# Side-chain swaps in a nanobody against ribosomal protein uL29

The target is the bacterial large ribosomal subunit protein uL29: MKIHEIKELNTEDLIKQIAEEEKNLVDLRFAHQLKQLTNTSKLKTAKKDIAKLKTVLKERETAERKQANATKAEGENA

The starting nanobody, numbered sequentially along its chain, is: QVQLQESGGGLVQAGGSLRLSCAASGRSSHPYRMGWYRQAPGKERELVATISYLGATNYADSVRGRFTIARDNAKNTVYLQMNSLNPEDTAVYYCNAGFSSSPYGRPTHYWGQGTQVTVSS

Predicted complex (target, then binder):
């Protein structure tokens, strides 16, 4: 996935996509270990996609923290 | 909608331990943030601990070093390990789960029914 496509996901869908890609990676690792994976570049692609997705999520976590500090918006939880 | 099911509360002697659990259901997505809050009689509800989907934690100063928050993202479940309990930890403990549908907006929060934790001296 391209980074601009990832940034269009809302945070809920972003997290869902991370979970789906992590499950896909587990399946690919098992297939590779059993020598049944014919296209091993899929492992690298899955790892890169997970890394991109987590990077965008981390950026959103950082932005949320900065916004909360500036406005003290987290007070609605307390 | 989202339902939060809490468990693990009860009565324990000072110095003891309890482990709280809370599972979120009703959505196919995972909470952006989960956490525990508590409310003692006559006091306002206060933050105890939170944990993000990526594992970033935050603790109230009064529980730091004694309580540990963890989550199992596959089960949408958050845990609070409470060690070295003292009578001041007595409260109703509430599970909280936050979902965000916007990259930069406020999350929508859901609350559990609460579980009583009582620490006797």
């Amino acid at each position: 996935m391209k980074i601009h496509e990832i940034k269009e996901l809302n945070t809920e869908d972003l997290i869902k996509q991370i979970a789906e890609e992590e499950k896909n990676l587990v399946d690919l690792r098992f297939a590779h270990q059993l020598k049944q994976l014919t296209n091993t570049s899929k492992l690298k692609t899955a790892k890169k996609d997970i890394a991109k997705l987590k990077t965008v999520l981390k950026e959103r976590e950082t932005a949320e923290r900065k916004q909360a500090n500036a406005t003290k918006a987290e007070g609605e939880n307390a | 909608q989202v339902q939060l099911q809490e468990s693990g509360g009860g009565l324990v002697q000072a110095g003891g331990s309890l482990r709280l659990s809370c599972a979120a259901s009703g959505r196919s997505s995972h909470p952006y943030r989960m956490g525990w809050y508590r409310q003692a009689p006559g006091k306002e509800r206060e933050l105890v601990a939170t944990i993000s989907y990526l594992g970033a934690t935050n603790y109230a100063d009064s529980v730091r070093g004694r309580f540990t928050i963890a989550r199992d993202n596959a089960k949408n479940t958050v845990y609070l390990q409470m060690n070295s309990l003292n009578p001041e930890d007595t409260a109703v403990y509430y599970c909280n789960a936050g979902f965000s549908s916007s990259p930069y907006g406020r999350p929508t929060h859901y609350w559990g029914q609460g579980t009583q934790v009582t620490v006797s001296s």

All structures and binding outcomes here are computed, and none has been measured.

## p.Arg33Tyr + p.Tyr53Arg

The starting nanobody has no reliable pose on the target, so neither Arg33 in its CDR1 nor Tyr53 in its CDR2 has known partners. Against the target, exchanging their side chains makes for a worse predicted binder. The variant's placement is also uncertain, and no contact explains the decline.

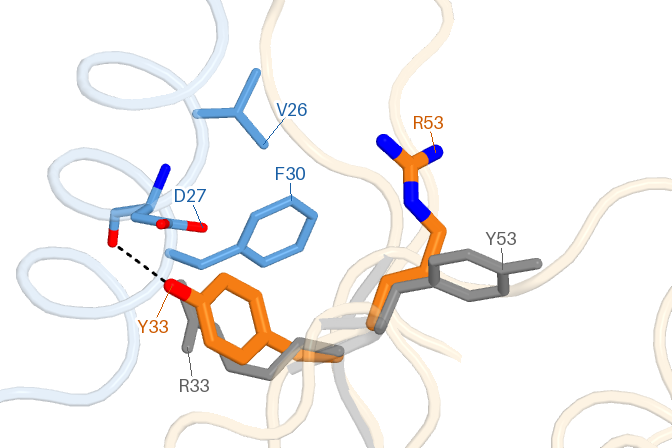
Here p.Arg33Tyr + p.Tyr53Arg is shown with the old binder laid onto the new pose, old side chains gray, new ones orange and target Val26, Asp27 and Phe30 blue. These views use one predicted model apiece and draw its polar contacts as dashes; the description keeps to bonds found in a majority of the models.

## p.Ser101Asp

This swap puts a negative charge at CDR3 Ser101, which likewise has no established contacts. Taken on its own, it appears to disfavor binding in the model. The pose remains unresolved, leaving the cause open, and the starting nanobody stays the parent sequence.

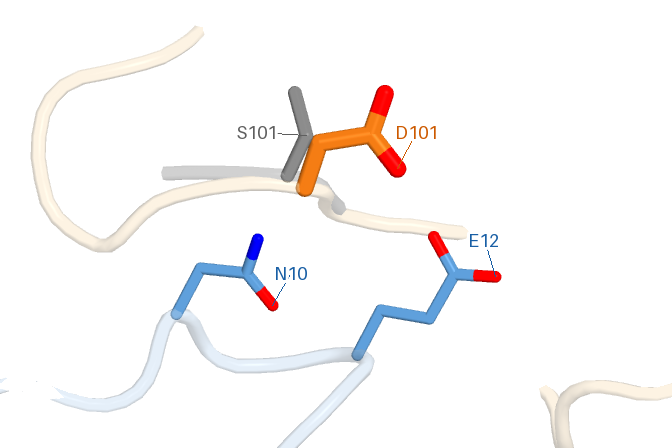
The p.Ser101Asp swap is shown with target Asn10 and Glu12.

## p.Tyr32Leu

Tyr32 of CDR1, also without assigned partners, trades its phenol ring for a smaller, branched hydrocarbon. According to the structural model, p.Tyr32Leu greatly increases binding to the target.

A well-defined pose emerges, with Leu32 against target Thr11 and Ile15 on one helix and Glu61 and Glu64 on another. Leucine probably fits between them more easily than tyrosine, meeting the isoleucine and the nonpolar stems of the glutamates. This design becomes the parent sequence.

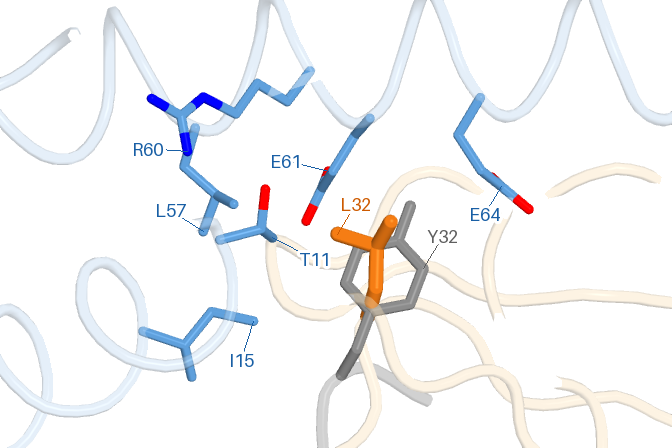
The p.Tyr32Leu swap is shown among target Thr11, Ile15, Leu57, Arg60, Glu61 and Glu64.

## p.Ser100Arg

In CDR3, Ser100 rests against target Thr11 and forms a main-chain-to-main-chain hydrogen bond with target Glu12. The predicted effect of p.Ser100Arg is strongly unfavorable for binding.

The nanobody no longer has a dependable placement. Although arginine could in principle pair with a glutamate, two backbones this close may leave too little room for its long side chain. Serine is retained.

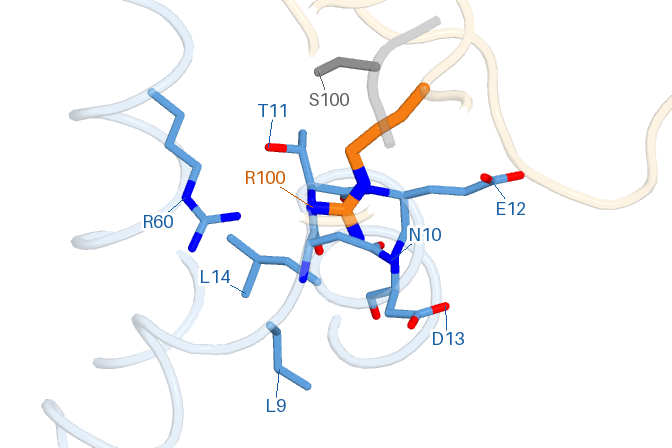
The p.Ser100Arg variant is laid onto the earlier pose, beside target residues Leu9 through Leu14 and Arg60.

## p.Arg33Ser + p.Leu54Thr

The nanobody's Arg33 forms a salt bridge with target Glu64, despite lying near the like charge of target Arg65. Leu54 in CDR2 nestles against target Lys54, Leu57, Lys58 and Glu61, with a backbone hydrogen bond to the last. The variant carrying both swaps is predicted to perform far worse than the parent sequence.

Its pose is uncertain. Serine cannot replace the ion pair, and threonine offers less nonpolar surface than leucine. Either loss could be responsible, and neither swap is kept.

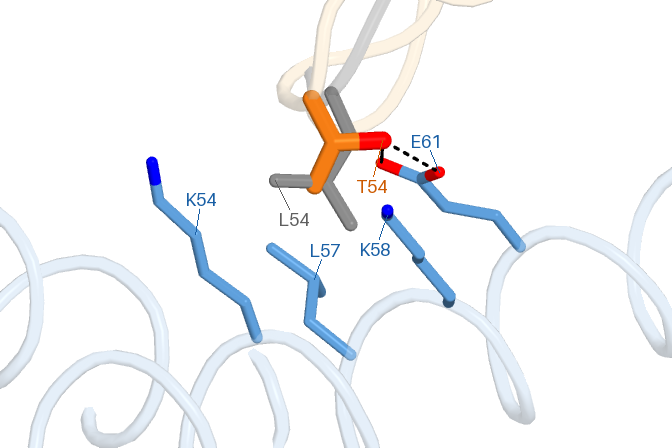
The p.Leu54Thr swap is shown with target Lys54, Leu57, Lys58 and Glu61.

## p.Tyr53Leu + p.Ser100Gly

The nanobody's Tyr53 lies against target Ile15 and Leu57 and makes a backbone hydrogen bond to Glu61, while its Ser100 adjoins target Thr11 and Glu12. Predicted binding by the double variant trails that of the parent sequence by a wide margin.

No clear pose survives. Leucine lacks the flat aromatic face of tyrosine, and glycine may loosen a backbone that must align with the target. Their contributions cannot be separated.

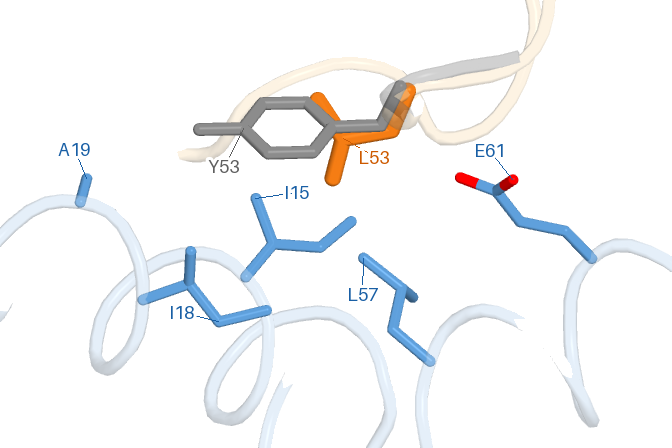
The variant with p.Tyr53Leu is laid onto the earlier pose, beside target Ile15, Ile18, Ala19, Leu57 and Glu61.

## p.Ala56Ser + p.Ser102Thr

Ala56 in CDR2 has no consistent contact with the target, whereas Ser102 in CDR3 makes a backbone hydrogen bond to target Thr11. Against the target, this pair of swaps makes for a better predicted binder.

Ser56 just grazes target Lys58, and Thr102 keeps the bond to Thr11. A new hydroxyl near the lysine might help, as might a branched threonine steadying the loop, but the contacts change too little to explain the gain or credit either swap. Both enter the parent sequence.

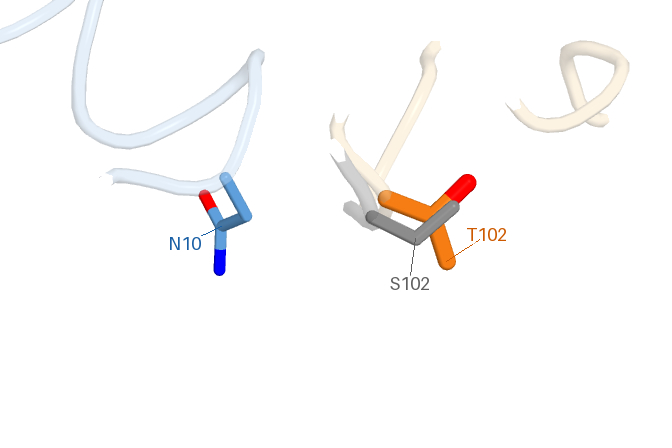
The p.Ser102Thr swap is shown with target Asn10.

## p.Tyr53Met

Methionine replaces the CDR2 tyrosine that covers target Ile15 and Leu57 and bonds through the backbone to Glu61. Taken on its own, p.Tyr53Met appears to disfavor binding strongly in the model.

The pose becomes unreliable. Methionine is hydrophobic but narrow and flexible, which suggests that this nonpolar patch calls for a particular shape as well as greasiness. Tyrosine stays.

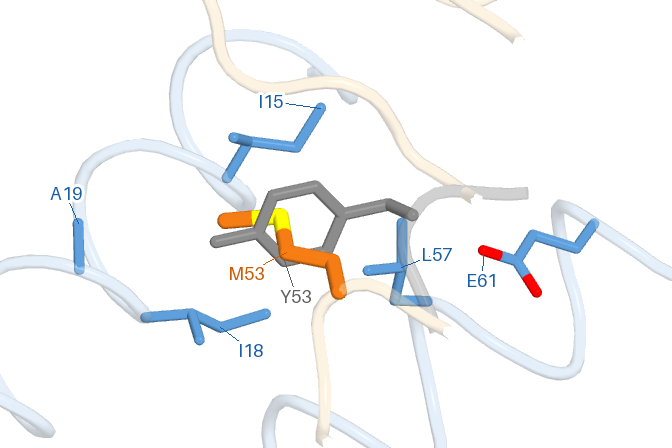
The p.Tyr53Met swap is shown with target Ile15, Ile18, Ala19, Leu57 and Glu61.

## p.Tyr53His + p.Ser101Val

This design alters the nanobody's Tyr53, seated on target Ile15 and Leu57, and its Ser101, which makes a backbone hydrogen bond to target Asn10. According to the structural model, the combination sharply decreases binding.

The variant has no settled orientation. Histidine supplies a smaller, more polar ring, and valine's branching could alter the CDR3 backbone. This design alone cannot apportion the loss.

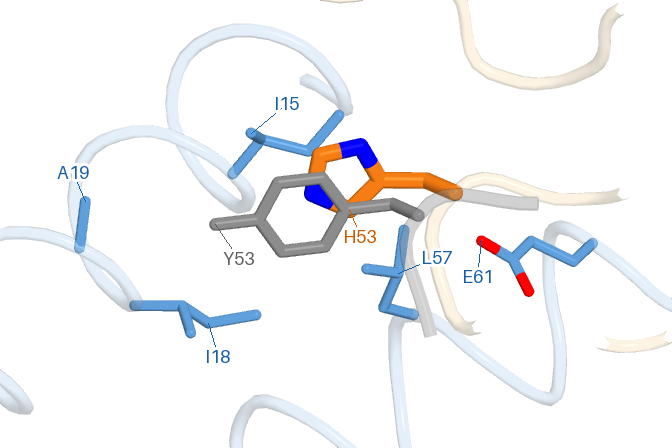
The p.Tyr53His swap is shown with target Ile15, Ile18, Ala19, Leu57 and Glu61.

## p.Pro31Tyr

Pro31 in CDR1 makes only glancing contact with target Ile15. The computed effect of p.Pro31Tyr is highly unfavorable for binding.

The model can no longer place the nanobody with confidence. Proline may matter mainly by shaping the backbone that presents neighboring Leu32, or tyrosine may simply be too bulky here. Proline remains in the parent sequence.

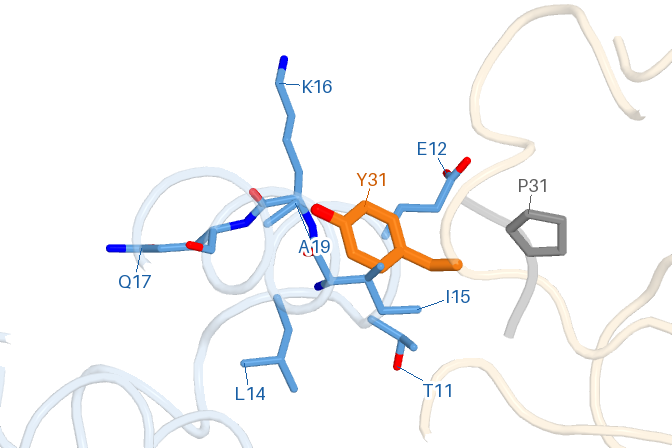
The p.Pro31Tyr variant is laid onto the earlier pose, beside target Thr11, Glu12, Leu14, Ile15, Lys16, Gln17 and Ala19.

## p.Ser101Lys

A long, positive side chain replaces CDR3 Ser101, whose contact is the backbone hydrogen bond to target Asn10. The p.Ser101Lys variant is predicted to perform about on par with the parent sequence.

Lys101 preserves that bond and adds no salt bridge. A backbone interaction can plausibly survive a change of side chain, although the earlier result with aspartate, in a different background, cautions against assuming that anything fits. Serine is kept.

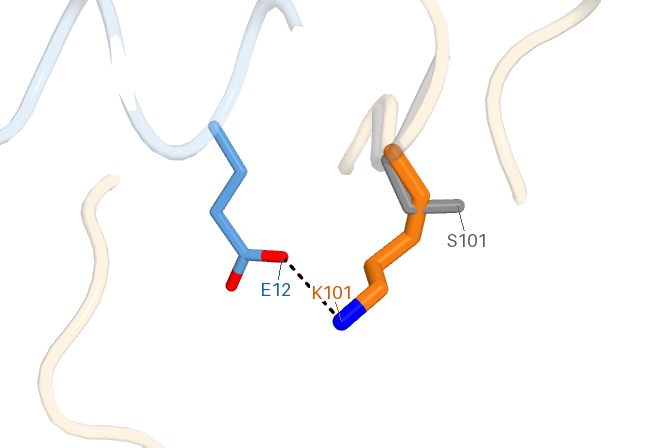
The p.Ser101Lys swap is shown with target Glu12.

## p.Leu32Asn

In the current parent sequence, Leu32 touches target Ile15, Glu61 and Glu64, and asparagine offers a similar size with a polar amide. Modelled binding by the p.Leu32Asn variant falls far behind that of the parent sequence.

Asn32 holds on to Ile15 alone. Elsewhere, the nanobody's Arg33 stops packing against target Glu64, its Tyr53 loses the backbone bond to target Glu61, and its Arg106 parts from target Gln67. Together with the result for tyrosine, this suggests that position 32 needs a compact nonpolar group to seat the surrounding loops. Leucine stays.

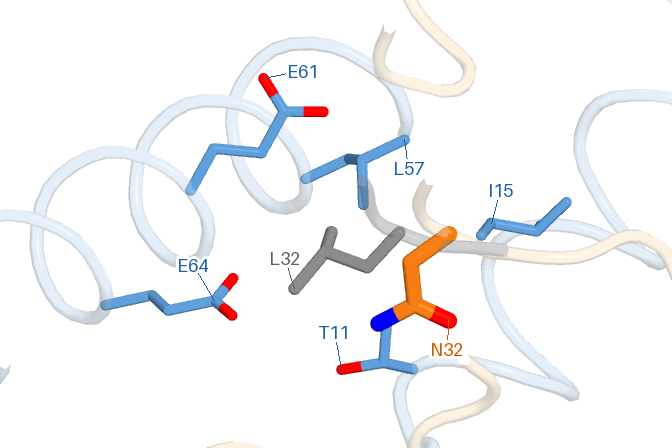
The p.Leu32Asn swap is shown with target Thr11, Ile15, Leu57, Glu61 and Glu64.

## p.Pro103Arg

Pro103 in CDR3 leans on target Asn10 and Arg60. Against the target, p.Pro103Arg makes for a better binder in the prediction.

Arg103 lies along target Glu8, Leu9 and Arg60, forms a salt bridge with Glu8 and adds a backbone hydrogen bond to Thr11. The nanobody's Thr102 also gains a main-chain pairing with target Thr11, and its Ser29 now meets target Lys16. The benefit probably combines charge complementarity with a freer backbone, since proline restricts the chain and has no amide hydrogen to donate. This design becomes the parent sequence.

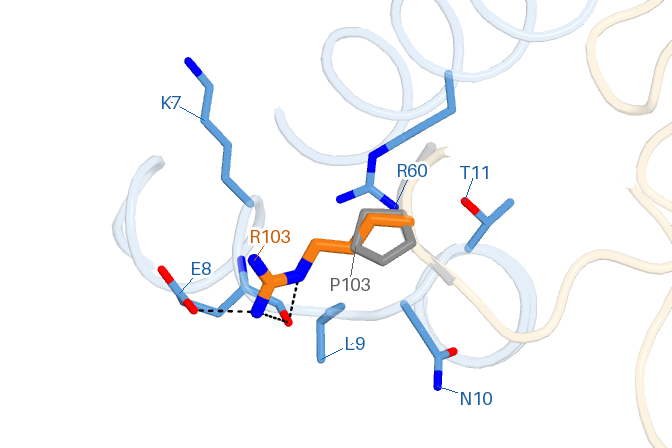
The p.Pro103Arg swap is shown with target Lys7, Glu8, Leu9, Asn10, Thr11 and Arg60.

## p.Arg27Lys + p.Gly105Phe

Arg27 in CDR1 forms a salt bridge with target Glu12, and Gly105 in CDR3 lightly brushes target Gln67. Taken together, the two swaps appear to disfavor binding heavily in the model.

Lys27 maintains the salt bridge, and Phe105 settles against target Glu64. However, the nanobody's Arg33 loses its packing with target Glu64 and Arg65, and its Ser101 loses the bond to target Asn10. The new ring may crowd Arg33 or distort CDR3, though a cost from lysine cannot be excluded. Neither swap is carried forward.

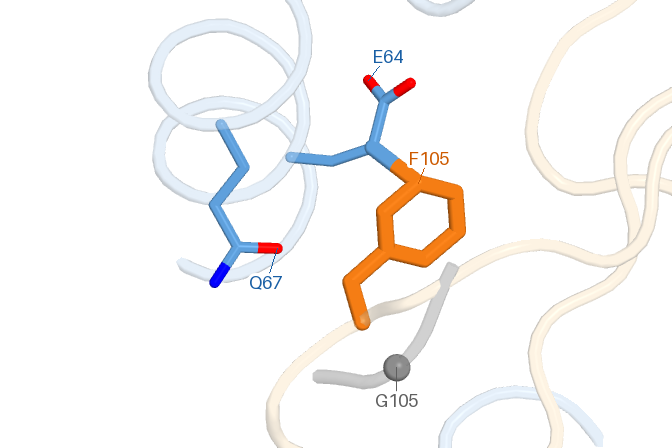
The p.Gly105Phe swap is shown with target Glu64 and Gln67.

## p.Tyr53Ser

Serine retains a hydroxyl but removes the CDR2 ring that contacts target Ile15 and Leu57, next to the backbone bond with Glu61. According to the structural model, p.Tyr53Ser greatly decreases binding.

The pose is again ill defined. So short a side chain presumably leaves the two hydrophobic target residues uncovered, and the parent sequence is unchanged.

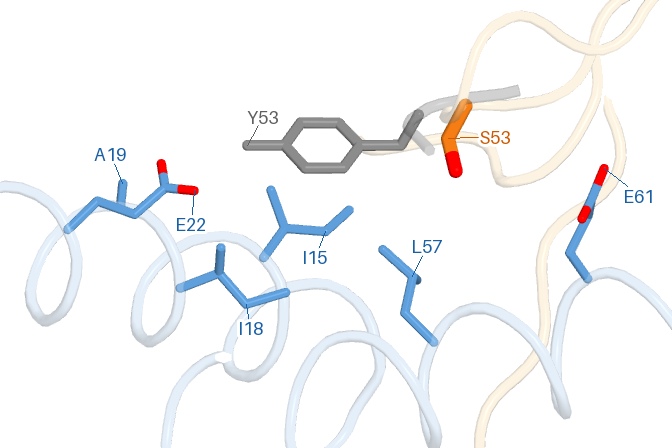
The p.Tyr53Ser swap is shown with target Ile15, Ile18, Ala19, Glu22, Leu57 and Glu61.

## p.Tyr53His

Histidine is now the only swap, replacing the nanobody's tyrosine at its contacts with target Ile15, Leu57 and Glu61. Its predicted effect is strongly unfavorable for binding.

His53 keeps all of those contacts, but the nanobody's Leu32 separates from target Ile15 and its Ser29 from target Lys16. The smaller, more polar ring may seat the nanobody less snugly, with consequences for CDR1. Given the results for methionine and serine, tyrosine's broad aromatic surface seems to be what suits this site, and it is retained.

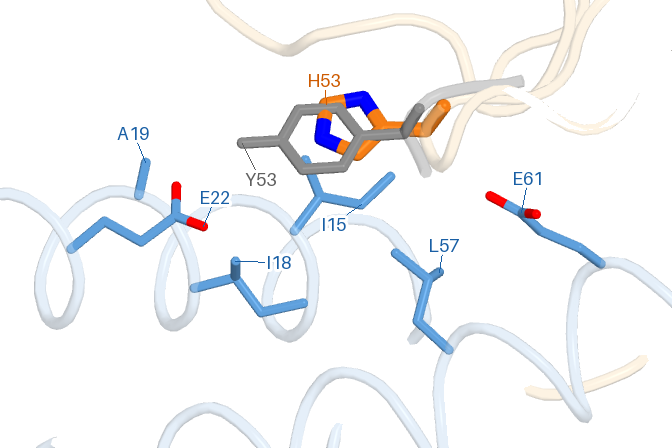
The p.Tyr53His swap is shown with target Ile15, Ile18, Ala19, Glu22, Leu57 and Glu61.

## The resulting design and the target's preferences

The best design carries p.Tyr32Leu + p.Ala56Ser + p.Ser102Thr + p.Pro103Arg. It has a well-defined modelled interface and is predicted to bind far better than the starting nanobody.

Its sequence is: QVQLQESGGGLVQAGGSLRLSCAASGRSSHPLRMGWYRQAPGKERELVATISYLGSTNYADSVRGRFTIARDNAKNTVYLQMNSLNPEDTAVYYCNAGFSSTRYGRPTHYWGQGTQVTVSS

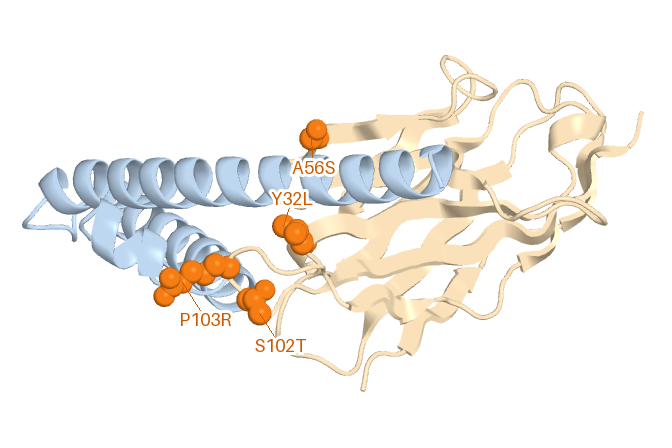
The whole final complex is shown with the target pale blue, the binder pale orange and the side chains that differ from the start as orange spheres.

The predictions favor a nonpolar center built around target Ile15 and Leu57. The binder serves it with a compact leucine at position 32 and a tyrosine at 53. Its Leu54 extends that surface, and its Ser52 joins the backbone at 53 and 54 in hydrogen bonding to target Glu61.

Around this center, the models favor positive side chains facing the target's glutamates: binder Arg27 with Glu12, Arg33 with Glu64 and Arg103 with Glu8. Only the last is supported by an isolated swap. Binder residues 100 to 103 make backbone hydrogen bonds along target Asn10 to Glu12, an arrangement that works with serine at 100 and tolerates lysine at 101. Ser56 and Thr102 are favored as a pair.

The predictions argue against tyrosine or asparagine at binder position 32, methionine, serine or histidine at 53, and bulky replacements for Pro31 or Ser100. Aspartate at 101 and phenylalanine at 105 are also suspect, on weaker evidence.